Design review of a minibinder against a Streptomycetaceae carbamate kinase

Target, a carbamate kinase from Streptomycetaceae: MRIVVSIDTDTFTEGDDIAVDLAAASLAELPQAGHEIVVVHGGPVETQAATGSRLVRALDALLAGRTVVALVTHAQVGAHDPLVHRPDRPLVRPQAVPEAQVVRELLADGTVVVCGGGIPVVRERGTARLRTVPVTVDPDRTAALLAVELDADILLFLTSATHLFAESGHGRPRPLLRLTPDELSGTRLPEAVIARAAVAADFVTRTGELAAVGPVDNALGILLGTTGTLIRPAPASLPAAD

Starting binder, 65 residues long: QSKEWKEFQKKEFDETLEALEEIEGDLDEEYVKDIEKFINSYGFLDEETKEFKKEAKEIIDRKRK

The site had two parts. On one side, the target offered a largely hydrophobic patch, including Leu184, Leu189, Ile194, Ala198 and Ala201, which received Trp5 and Phe8 from the binder's first helix. On the other, target loops presented His80, Pro82, Gln95 and the positive charges of Arg86, Arg93 and Arg125 to both binder helices and the loop between them.

All structures and binding outcomes described here were predicted by computation, and none was measured. Each mutant was made from the best design so far, called the incumbent, and was compared with it.

Histidine in place of the binder's Tyr31 left predicted binding about the same. Tyrosine had rested against the target's His80, and histidine kept that contact while adding a hydrogen bond to it. The new bond may have done little more than replace bonds to water. The starting design remained the incumbent.

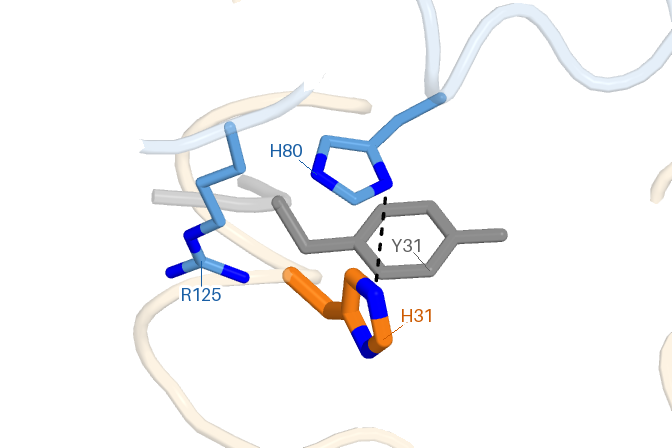
Histidine (orange) in place of the binder's Tyr31 (gray), with the target's His80 and Arg125 in blue. Throughout, dashed lines are the polar contacts of just the one model drawn; a bond that most other predictions lack is treated as absent in the text.

Tyrosine in place of Ser41 came out behind in the prediction. The serine, on the binder's second helix, had only grazed the target's Arg93 and Asp202. The mutant could not be placed reliably on the target, so crowding by the much larger ring was only a possible explanation. Serine was kept.

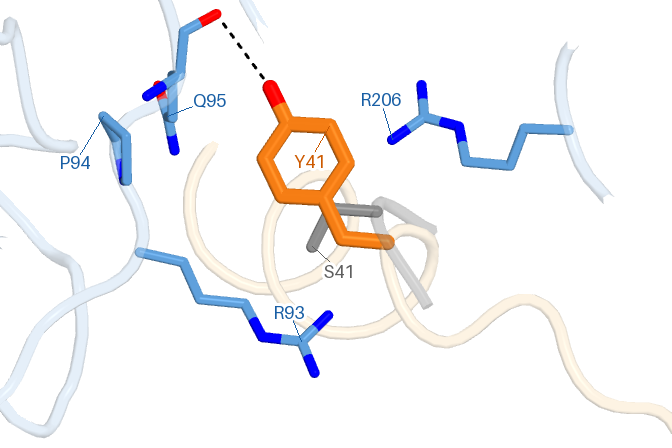
Tyrosine in place of Ser41, with the target's Arg93, Pro94, Gln95 and Arg206.

Proline in place of Glu30 was predicted to impair binding and was dropped. Glutamate had lain against the target's Arg125 and formed a salt bridge with it, whereas the mutant had no dependable bound structure. Proline carries no charge and lacks the backbone hydrogen used in helical bonding, so it could have cost both the charge pair and the local shape of the second helix.

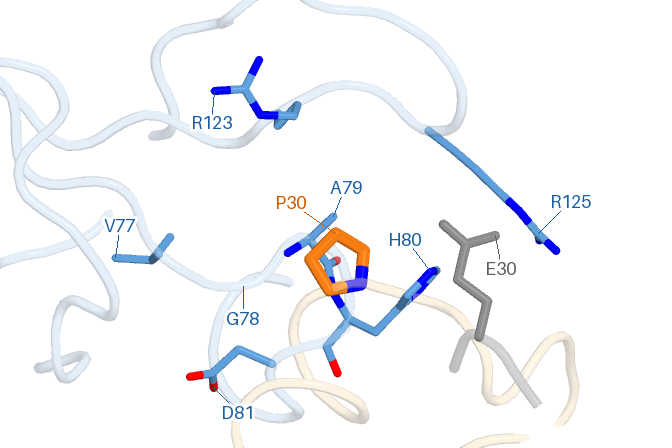
Proline in place of Glu30, superimposed on the earlier design's pose near the target's Val77 to Asp81, Arg123 and Arg125.

With asparagine in place of Ser2, the modelled interaction was essentially unchanged. In the loop at the binder's N-terminus, serine had made a backbone-to-backbone hydrogen bond with the target's Ser185 and had also bonded to the backbone of Thr187. Asparagine held on to Thr187 and packed against it, but gave up the Ser185 bond, and some packing shifted elsewhere. A short polar substitute seemed tolerable, though it was not carried forward.

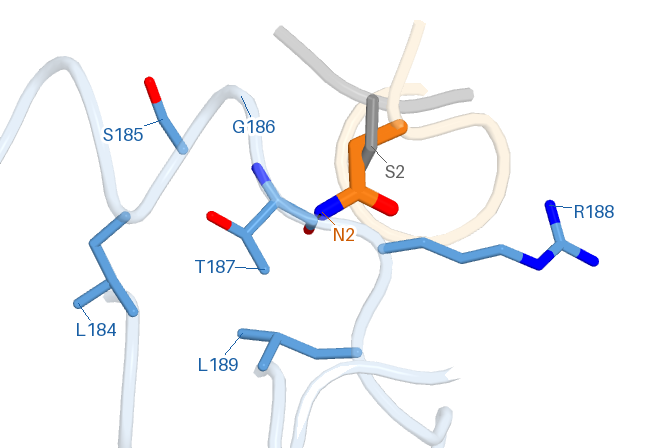
Asparagine in place of Ser2, beside the target's Leu184 to Leu189.

Glutamine in place of Tyr31 made the design more likely to bind, by the model. Like tyrosine, it packed against the target's His80. Elsewhere, the binder's Ile35 now reached His80 too, and its Glu15 and Ala19 gained contacts with the target's Arg86. Since histidine had brought no benefit here, a flexible side chain may have let the helices settle in a way that neither ring allowed. This mutant became the incumbent.

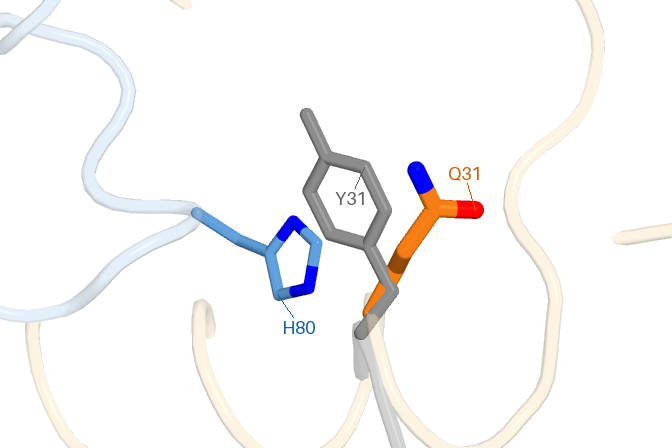
Glutamine in place of Tyr31, next to the target's His80.

Aspartate in place of Phe44 strengthened the modelled interaction. From the loop after the second helix, phenylalanine had touched the target's Pro181, Ser185 and Ala201, while aspartate found no lasting partner on the target. The contacts did not explain the gain, though aspartate often suits turns and may have favored the loop's shape. Asp44 joined Gln31 in the incumbent.

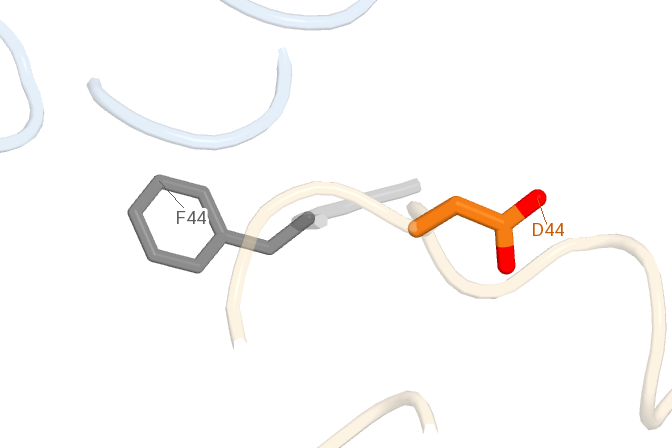
Aspartate in place of Phe44, with the old binder overlaid on the new pose and no target residue near enough to draw.

Glutamate in place of Ser2 came out far behind in the prediction and was discarded. The incumbent's serine still shared a backbone hydrogen bond with the target's Ser185, but the mutant's position on the target was uncertain. A longer, charged side chain may have fitted poorly where the two backbones ran so close together.

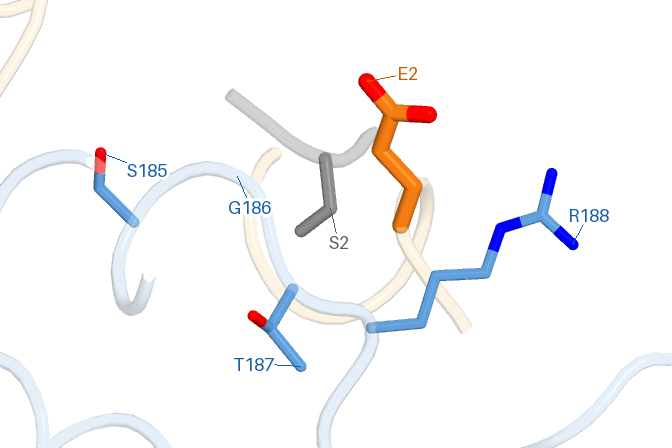
Glutamate in place of Ser2, with the target's Ser185, Gly186, Thr187 and Arg188.

Arginine in place of Glu15 came out level with the incumbent in the prediction. On the first helix, glutamate had leaned on the target's Leu83 and paired with Arg86. Arginine retained the Leu83 contact and exchanged the salt bridge for a hydrogen bond to the backbone of the target's Leu91. Meanwhile the binder's Asp34 gained bonds to the target's backbone at Ala79 and His80, and its Phe8 lost touch with Ala198. These changes may have cancelled out, and Glu15 stayed.

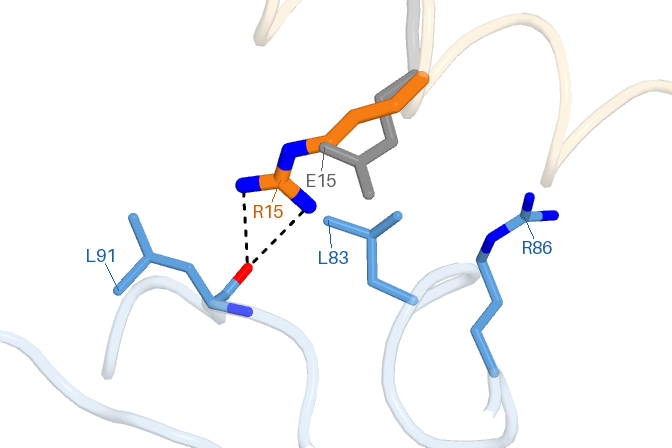
Arginine in place of Glu15, near the target's Leu83, Arg86 and Leu91.

Tryptophan in place of Asp28 left the design much less likely to bind, by the model. Aspartate, in the loop between the helices, had formed a salt bridge with the target's Arg125. No trustworthy complex emerged for the mutant, but a bulky neutral ring could not have supplied that charge pair. Together with the Glu30 mutant, this suggested that acidic side chains suited the area around Arg125, and Asp28 was retained.

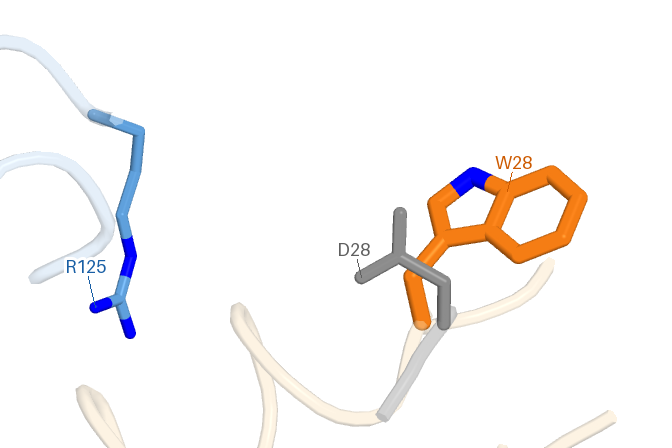
Tryptophan in place of Asp28, beside the target's Arg125.

With lysine in place of Glu22, the modelled interaction got weaker. Glutamate at the end of the first helix had made a salt bridge with the target's Arg86. Lysine held no stable contact, and the binder's Glu18 also lost its bridge to that arginine. A positive charge was probably unwelcome opposite another, and the mutation was set aside.

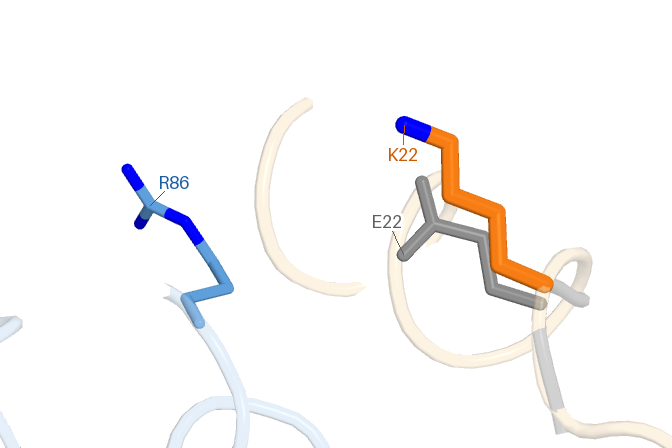
Lysine in place of Glu22, with the target's Arg86.

Glutamine in place of Ser2 was predicted to impair binding severely. It traded serine's backbone bond with the target's Ser185 for a bond to the backbone of Thr187. The binder's Gln1 and Phe8 lost their packing against the target's Ser185 and Ala198, although its Lys37 and Leu45 gained contacts. Asparagine had suffered similar losses without penalty, albeit in an earlier design, so these alone did not account for the result. Length was a plausible cause, as both glutamine and glutamate extend one carbon further than asparagine. Serine again stayed.

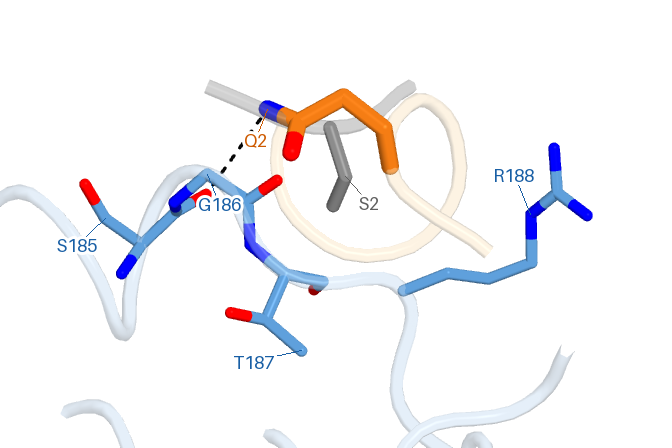
Glutamine in place of Ser2, alongside the target's Ser185 to Arg188.

Proline in place of Leu20 made the modelled interaction far weaker. Leucine had provided a hydrophobic contact with the target's Pro82, and the mutant yielded no reliable binding arrangement. A proline within the first helix could have distorted it as well as removing that packing. The incumbent stood.

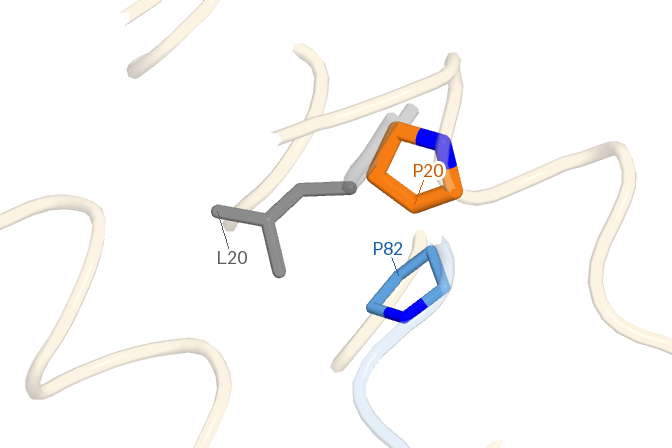
Proline in place of Leu20, near the target's Pro82.

Threonine in place of Phe38 came out far ahead in the prediction. The phenylalanine, on the second helix, had lain against the target's Asp81 and Pro82. Threonine instead packed against Arg93 and hydrogen-bonded to Gln95. The binder's Asp34 gained contacts with the target's Gly78 and the backbone of Ala79, while its Glu12 switched salt bridge partners from Arg93 to Arg141. The smaller, polar side chain may have let the helix sit more snugly against these polar loops. Thr38 was carried forward with Gln31 and Asp44.

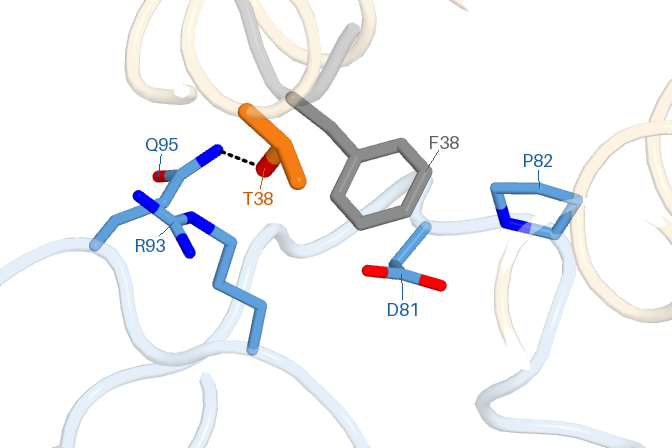
Threonine in place of Phe38, among the target's Asp81, Pro82, Arg93 and Gln95.

Valine in place of Glu4 made no clear difference to predicted binding. Near the start of the first helix, glutamate had paired with the target's Arg188 and touched Ile194. Valine lost the salt bridge but packed against both Glu191 and Ile194, which perhaps compensated. Glutamate was kept.

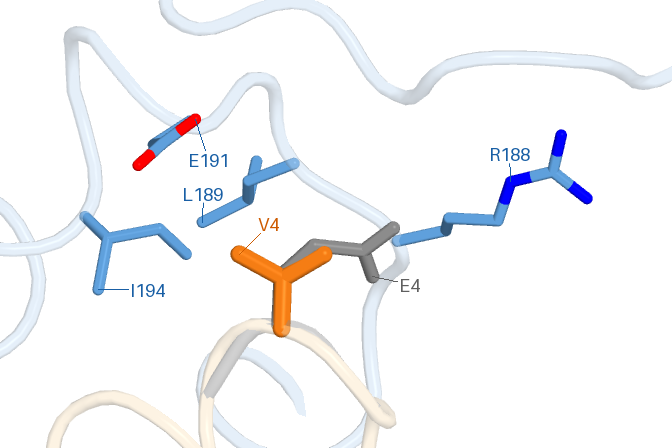
Valine in place of Glu4, with the target's Arg188, Leu189, Glu191 and Ile194.

With valine in place of Leu45, the design was about as likely to bind, by the model. Both side chains reached the target's Pro181 and Ala201 from the loop after the second helix. Valine also touched Thr205, while the binder's Gln1 slipped off the target's Ser185. Either hydrophobic residue seemed adequate, and leucine remained.

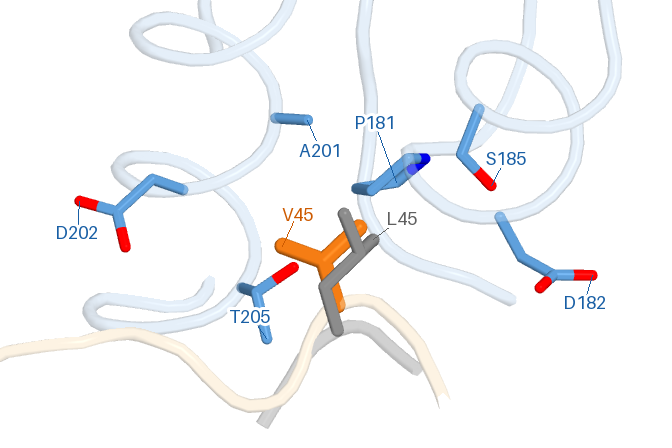
Valine in place of Leu45, near target residues including Pro181, Ala201 and Thr205.

Tryptophan in place of Gly43 sharply weakened the modelled interaction. In the same loop, glycine's backbone had hydrogen-bonded to the target's Asp202. Tryptophan lay against Asp202 and Arg206 without that bond. The binder's Thr38 and Ser41 lost contacts with the target's Arg93, Thr38 turned to Asp81, and Glu12 went back from Arg141 to Arg93. The large ring, or the loss of glycine's backbone freedom, probably upset the arrangement that had come with Thr38. The mutation was rejected.

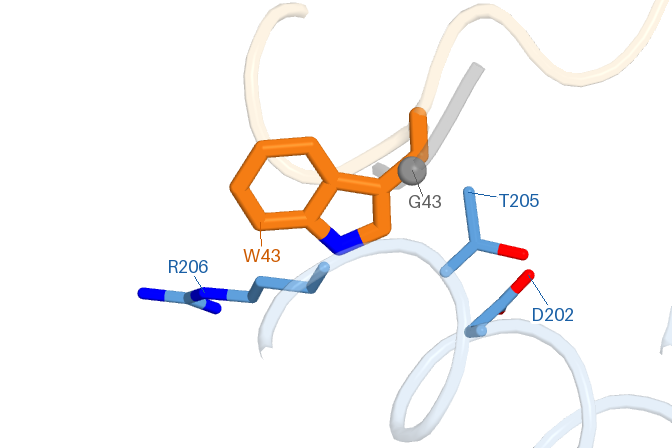
Tryptophan in place of Gly43, beside the target's Asp202, Thr205 and Arg206.

Phenylalanine in place of Lys37 was predicted neither to improve nor to impair binding. Each side chain rested against the target's Gln95 from the second helix, suggesting that this contact did not need a positive charge. Lysine stayed.

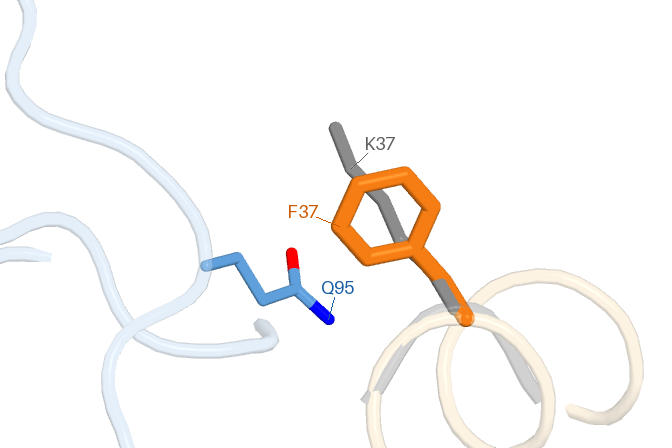
Phenylalanine in place of Lys37, next to the target's Gln95.

The best design overall carried glutamine in place of Tyr31, threonine in place of Phe38 and aspartate in place of Phe44. It came out far ahead of the starting binder in the prediction, and its interface was modelled with confidence.

Final binder: QSKEWKEFQKKEFDETLEALEEIEGDLDEEQVKDIEKTINSYGDLDEETKEFKKEAKEIIDRKRK

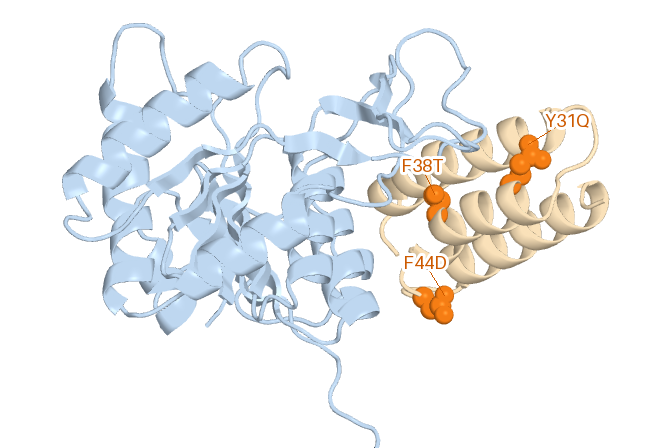
The final complex, with the target in pale blue, the binder in pale orange and the side chains of Gln31, Thr38 and Asp44 as orange spheres.

The predictions favored a binder that engaged both parts of the site. The binder's aromatic Trp5 and Phe8 covered the hydrophobic patch, and its Asp34 bonded to the target's Ala79, His80 and Gln95, though none of the three was mutated. Leu20 supplied hydrophobic packing against the target's Pro82. Acidic side chains were favored at binder position 22, facing Arg86, and at 28 and 30, facing Arg125. Smaller polar residues were preferred to aromatic rings at 31, 38 and 44, most strongly threonine at 38 beside the target's Arg93 and Gln95.

The model also favored a short polar residue at binder position 2, serine at 41 and glycine at 43, while positions 4, 15, 37 and 45 each tolerated the one substitute tried. Its predictions argued against longer side chains at 2, bulky rings at 28, 41 or 43, a positive charge at 22, and proline in the helices at 20 or 30.